Mutating a nanobody against a pneumococcal RIO1 family kinase

The target is the RIO1 family regulatory kinase/ATPase of Streptococcus pneumoniae.

Target sequence: MKGVPLNRWVTNNFPLYEVVDKTKDYLLRVSKIVEKLIDLTNKFHSENVYHQDLHLGNILVKDEDEISIIDWEQAVFSNDEKVVHKVAASGFRSWRETLPSEIDWYGIRQIAHYLYMPLVTTSDLTYNYVSQTRIEGKKLFESLGYTREHIDYVESLLSYLDSKCPQIENISRKM

Starting nanobody, numbered sequentially along the chain: EVQLVESGGGVVQPGGSLRLSCVASRINFGTTIMAWYRQTPGNQRDWLATIGKYGITAYADSVKGRFTVSRDNAKNTVYLQMNSLRPEDTALYYCRDLTNDYWGQGTLVTVSS

Here is the predicted structure of the unmutated complex.
């Protein structure tokens, strides 16, 4: 069965959209999807394949939250600055990447932050994107009755992905 | 049947250390998110720590810096290293398969002089 794009999966499952299921499992499902994305990315990187176009539309979610990555048209087979792709979906490139692998990790990081706070629009993500996303997400999920074991684990996944993309942590957020 | 069996509880003096183990059977341990909780009489279970399949961790503020969660996937085991123990750490400690929502039976830790 063909899956649905991850952006549509979020619309169907995010708890504020009056989703059918109020079992409080959204954050657990996000954690599993993000971990599967990390696993797949490590796997194709270990084979010298770099996707370069990771965004919500290129991640399909199937039954039991199995995922697949599609649209490998921009893929390259060396981690070389000379083959860095110049076109991307809005919000999924920082444009400071020097290597194809960095593009993939930034795409995964942006996907994970969106899964955590899809209600914070692109205007809210432009300045204090990392800090603001976490503040709003934690506040929202606490108000919905989610517990710390889920909230804090997703935040740790976000921190891990931020560490894979140091230029965002190094942008003048102190200013 | 899925079983989580905690061990390593006991009596220890304040300032001491203990290492708890939780052995999982009949689960796909390498893909699970595991967690530790504790419970004192008359209270709900308190979350302490979570660990995912890549060793990414999260901790409750009350134990951060003193407790360390780790895992050995070859042994289907998750550990809780507890250092600088205090009397208020006295509790029944549970592991949980957070992914599939299974609980262990608990192991008792008593911190007293």

All structures and effects on binding are computer predictions, not measurements.

1. Binder T31 in CDR1 has no consistent target contact, and T99 in CDR3 only grazes target L28 and K32. What do T31S and T99N do together? Predicted affinity rises, and this mutant becomes the reference, the design on which further mutations are built. S31 still lacks a partner and N99 grazes the same residues, so the contacts do not explain the gain.

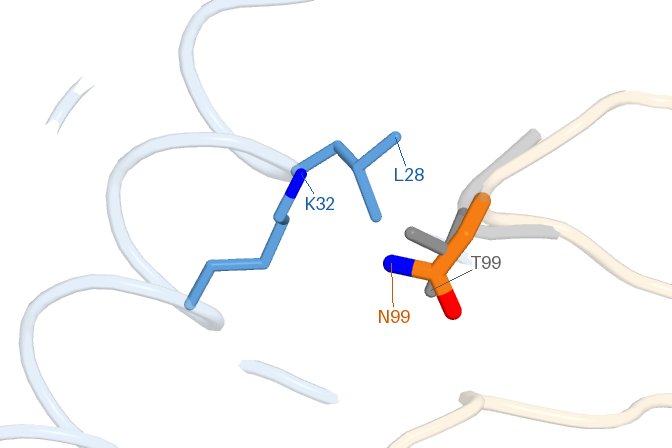
T99N beside target L28 and K32, with the old side chain gray, the new one orange and target residues blue. Dashes in these pictures mark polar contacts in a single prediction; a bond that most other predictions lack is treated as absent in the text.

2. Binder I33 rests against target Y153, and A58 in CDR2 against target D152. How does the mutant with I33V and A58H fare? Its predicted affinity falls sharply, so the reference stays. The nanobody can no longer be placed reliably on the target. Valine may cover the tyrosine less well, or histidine may crowd a space that suited alanine.

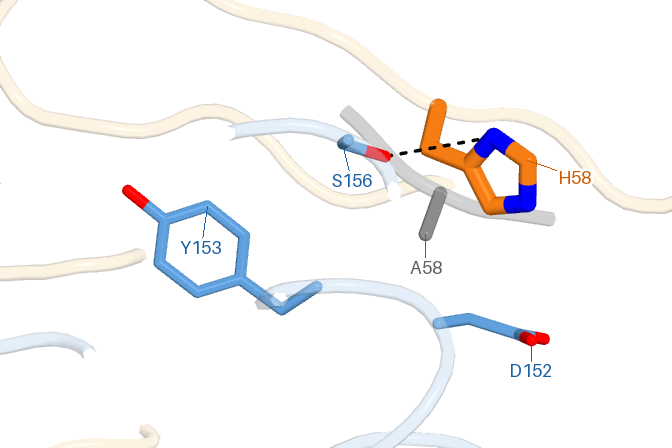
A58H with target D152, Y153 and S156.

3. Binder R96 in CDR3 forms a salt bridge with target E149. What follows from R96G? Predicted affinity holds about level, and the reference keeps R96. Glycine makes no lasting contact, but binder A58 now meets target Y153, while binder L98 reaches target L28 and gains a backbone hydrogen bond with H150. These additions may offset the missing bridge.

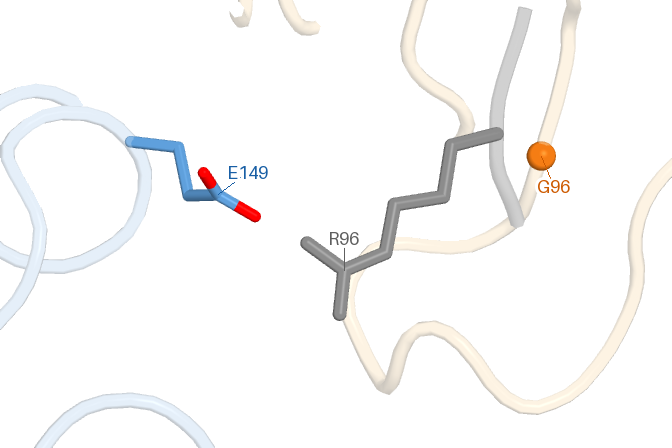
R96G with target E149.

4. In the binder's CDR2, Y54 lies against target I38, D39 and Y160 and hydrogen-bonds to D39, while T57 has a backbone hydrogen bond with target S156. What happens with Y54K and T57V? Predicted affinity falls, and neither is kept. K54 only brushes target I38, D39 and N42, V57 skims S156, and binder L98 leaves target H150. Lysine's charge, though complementary to D39, probably cannot replace a broad ring, but T57V may share the blame.

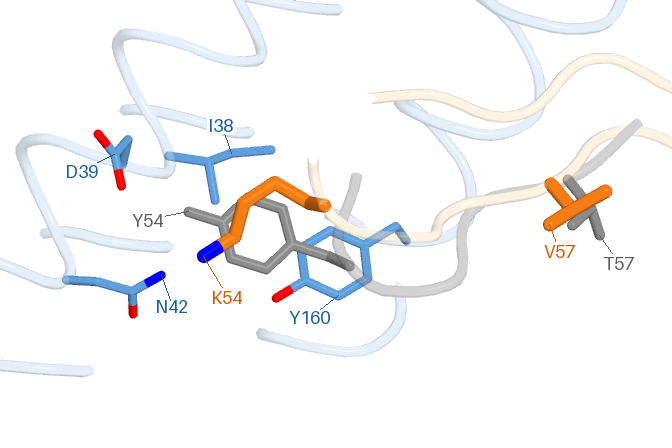
Y54K and T57V with target I38, D39, N42 and Y160.

5. Binder L98 sits against target E149 and H150. What is the effect of L98F? A steep fall in predicted affinity leaves the reference unchanged. Phenylalanine retains those neighbours and adds target L28, while the binder's framework residue W47 loses target R148. The ring may shift how the nanobody sits, though the contacts hardly account for so large a drop.

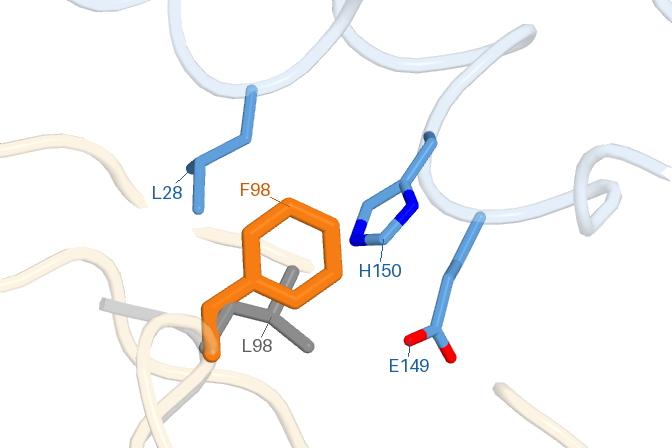
L98F with target L28, E149 and H150.

6. Binder I33 contacts target Y153. Binder K53 in CDR2 leans on target E35, with a salt bridge to D39 and a backbone hydrogen bond to Y153. Where do I33D and K53R take predicted affinity? It falls, and both mutations are dropped. D33 lies near target E35, and R53 retains only the salt bridge. Binder W47 loses target D152, and binder R96 and L98 lose target E149. Repulsion between the acidic D33 and E35 is a plausible cause, although K53R may contribute.

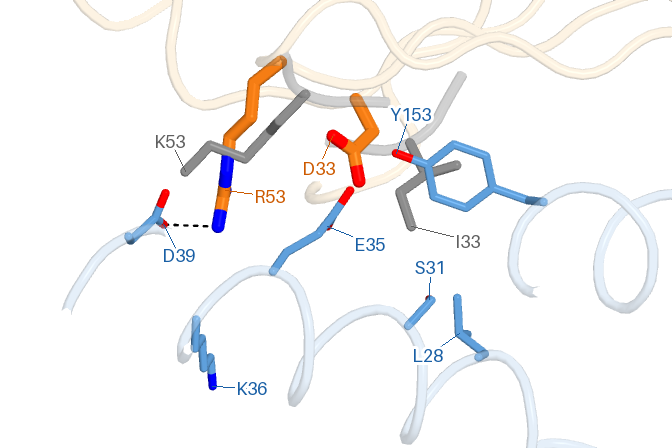
I33D and K53R with target L28, S31, E35, K36, D39 and Y153.

7. Binder G52 in CDR2 makes only glancing contact with target E35 and Y153. What comes of giving it a side chain through G52N? Predicted affinity falls a long way, so glycine stays. Asparagine hydrogen-bonds to both residues and presses on Y153, which binder A58 also reaches. However, binder I56 loses Y153, and binder L98 loses target E149 and H150. Making room for a side chain here seems to disturb packing elsewhere.

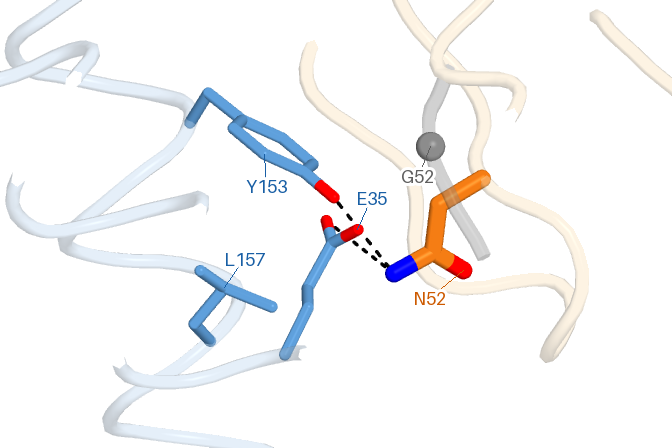
G52N with target E35, Y153 and L157.

8. The branched side chain of binder I33 rests on target Y153. How does I33M compare? Predicted affinity rises, making this mutant the reference. Methionine keeps Y153 and extends to target S31, K32 and E35. Binder Y54 gains target N42, and binder I56 a backbone hydrogen bond with Y153. Against that, binder L98 loses target E149 and H150, and binder K53 nears the similarly charged target K43. The longer, flexible side chain probably helps span the helical surface in this setting.

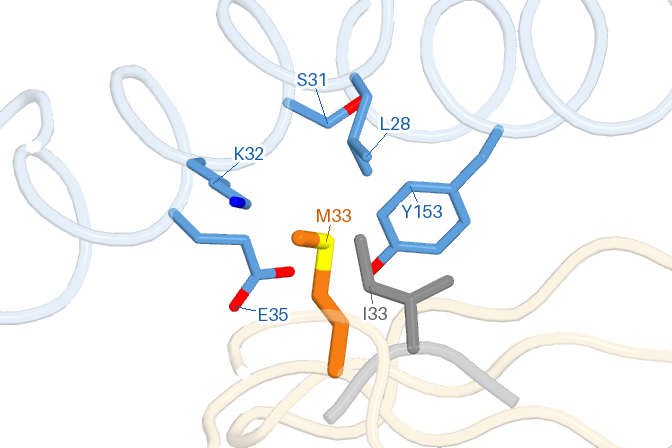
I33M with target L28, S31, K32, E35 and Y153.

9. Binder I56 in CDR2 nestles among target Y153, S156, L157 and Y160. It and T57 form backbone hydrogen bonds with Y153 and S156, respectively. What do I56N and T57S bring? They bring a large fall in predicted affinity and are discarded. N56 hydrogen-bonds to Y153 and S156 but gives up L157 and Y160, which binder Y54 now touches. S57 merely grazes S156, and binder G52 loses its backbone bond with Y153. Polar contacts appear to be a poor exchange for hydrophobic burial, though the mutations' effects cannot be separated.

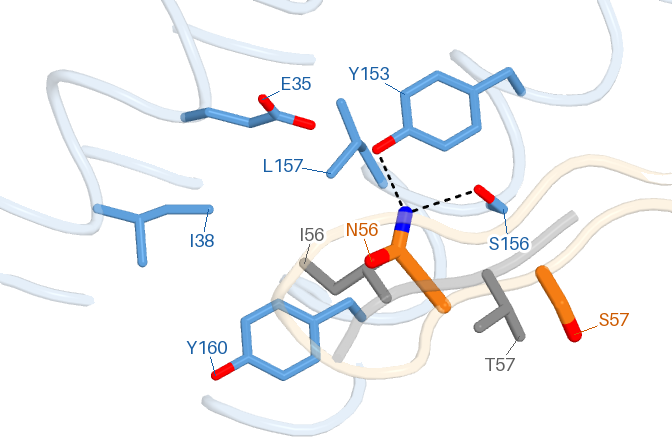
I56N and T57S with target E35, I38, Y153, S156, L157 and Y160.

10. In the current reference, binder R96 only brushes target E149. Does R96N change anything? Predicted affinity falls steeply, and arginine is retained. N96 has no stable target contact, binder Y54 loses target N42, and binder K53 moves away from target K43. Since glycine is tolerated in the earlier reference, lost charge alone is an unconvincing reason, and the contacts leave the drop largely unexplained.

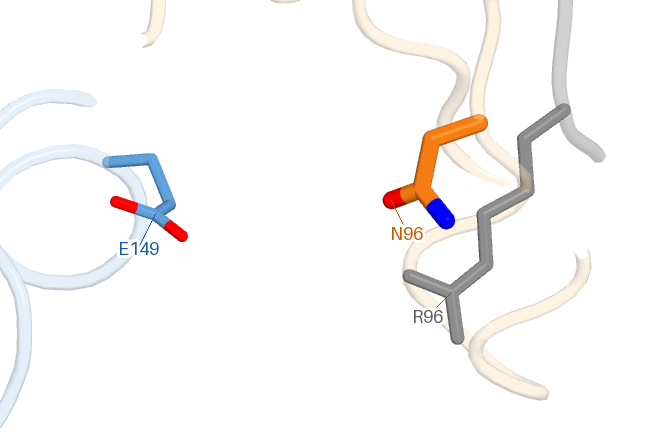
R96N with target E149.

11. Binder K53 has a backbone hydrogen bond with target E35 and a salt bridge with D39, and lies near K43. Binder L98 skims target L28, K32 and E149. What results from K53P with L98W? Predicted affinity rises, and both enter the reference. Proline rests on E35, while tryptophan spreads over target L28, E149, H150 and Y153. Proline may stiffen the loop and relieve repulsion from K43, and tryptophan may benefit from reaching Y153, which phenylalanine misses in mutant 5. Neither can be credited alone.

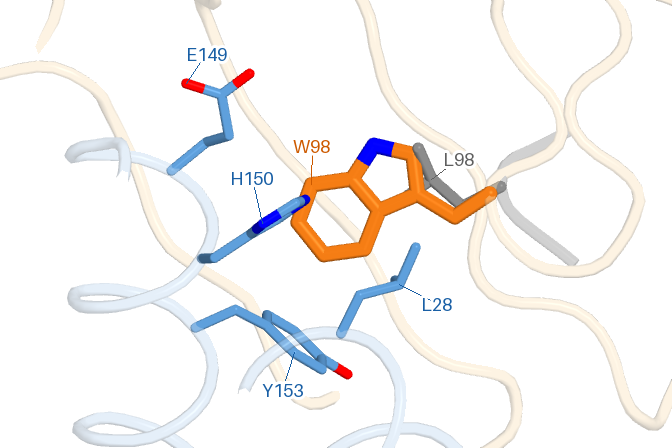
L98W with target L28, E149, H150 and Y153.

12. Binder T50 in CDR2 touches target Y153, while binder Y54 lies along target I38, D39 and N42 and hydrogen-bonds to D39. How do T50D and Y54F perform? Predicted affinity falls heavily, so the reference stands. No dependable binding arrangement emerges. Aspartate may be unwelcome on a face rich in acidic residues, and phenylalanine has no hydroxyl to offer D39.

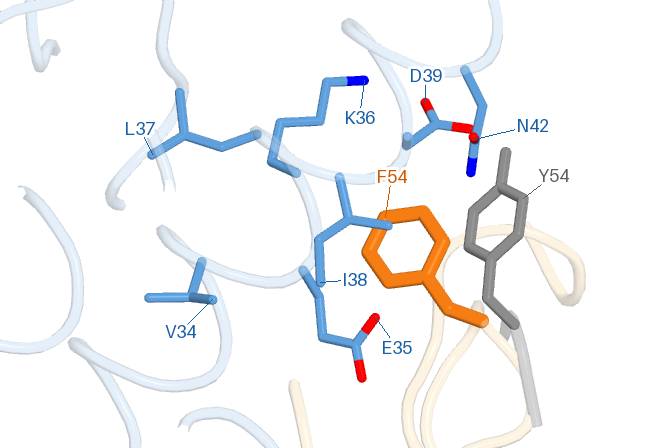
Y54F, overlaid on the reference's pose, near target E35, I38, D39 and N42.

13. Binder T50 and G52 both engage target Y153, the glycine through a backbone hydrogen bond. What about T50I with G52F? Predicted affinity falls far below that of the reference, and the pair is set aside. The binding geometry is too uncertain to read. Crowding at position 52 would agree with G52N, but T50I could also matter.

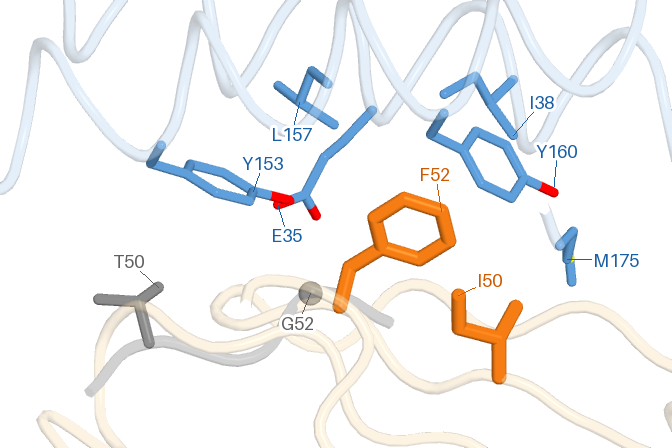
T50I and G52F with target E35, I38, Y153, L157, Y160 and M175.

14. Binder T50 sits on target Y153, and binder N99 now has a backbone hydrogen bond with target K32. What if T50I is paired with N99I? The fall in predicted affinity is large, and neither is adopted. I50 still meets Y153, I99 lies against target L28 and K32, and binder W98 gains a hydrogen bond to target E149. Binder Y54 trades target I38 and N42 for E35, which binder M33 loses. Either mutation may cause this apparently costly rearrangement.

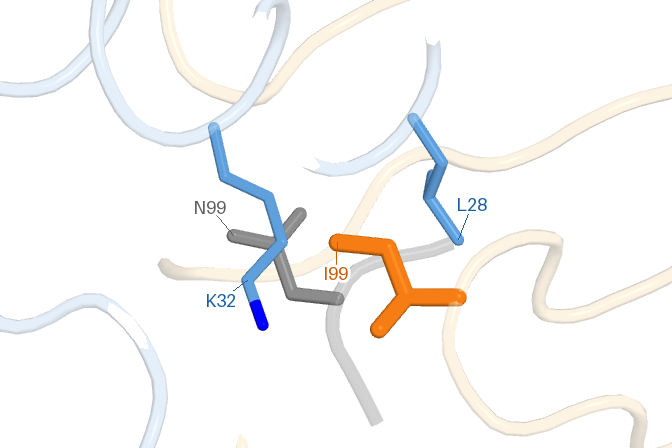
N99I with target L28 and K32.

15. Binder M33 spans target S31, K32, E35 and Y153. What does the reversal M33I do? Predicted affinity is essentially unchanged, and the reference keeps methionine. Isoleucine now reaches the same residues, while binder W47 regains target R148 and binder N99 loses its bond with K32. Methionine's earlier advantage seems to depend on the surrounding sequence.

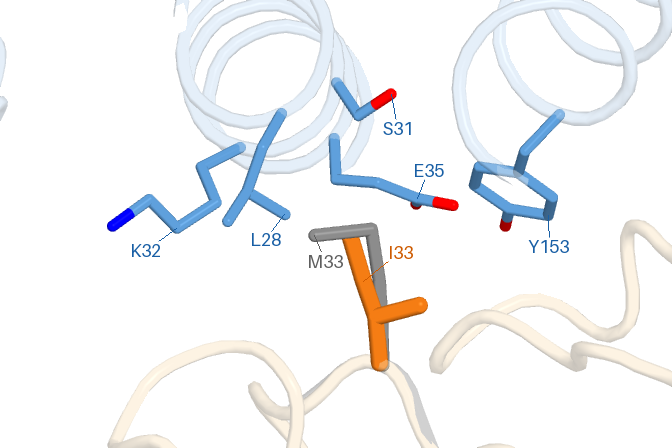
M33I with target L28, S31, K32, E35 and Y153.

The best design is mutant 11, which carries T31S, I33M, K53P, L98W and T99N. Its interface is modelled with confidence, and its predicted affinity is far above that of the starting nanobody.

Final sequence: EVQLVESGGGVVQPGGSLRLSCVASRINFGSTMMAWYRQTPGNQRDWLATIGPYGITAYADSVKGRFTVSRDNAKNTVYLQMNSLRPEDTALYYCRDWNNDYWGQGTLVTVSS

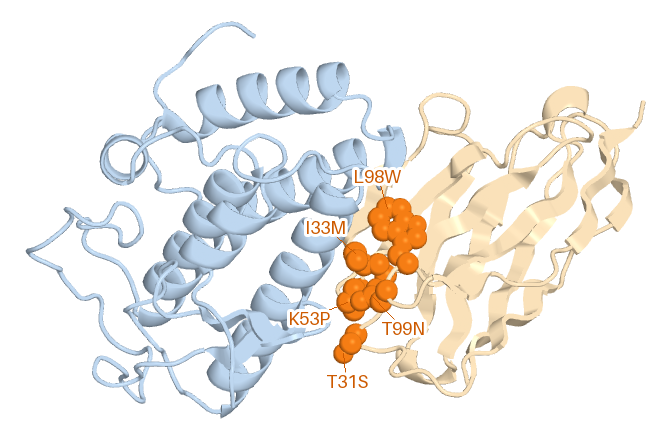
The final complex, with the target pale blue, the binder pale orange and side chains that differ from the start as orange spheres.

The predictions favor a binder that surrounds target Y153, using methionine or isoleucine at 33, threonine at 50, glycine at 52 and a hydrophobic isoleucine at 56 that also reaches target L157 and Y160. Around this core, they favor tyrosine at 54 to bond with target D39, and proline at 53 paired with tryptophan at 98. Binder S31 and N99 are likewise supported only as a pair. Binder Y37, W47, T57 and the small A58 complete the interface along target E149, D152 and S156.

The predictions disfavor G52N, R96N and L98F individually. Less certainly, because the evidence comes from paired mutations, they argue against acids at 33 or 50, isoleucine at 50, bulk at 58, a polar residue at 56 and replacing Y54. Extra contacts at one position are no guarantee of higher predicted affinity, especially when packing elsewhere is lost.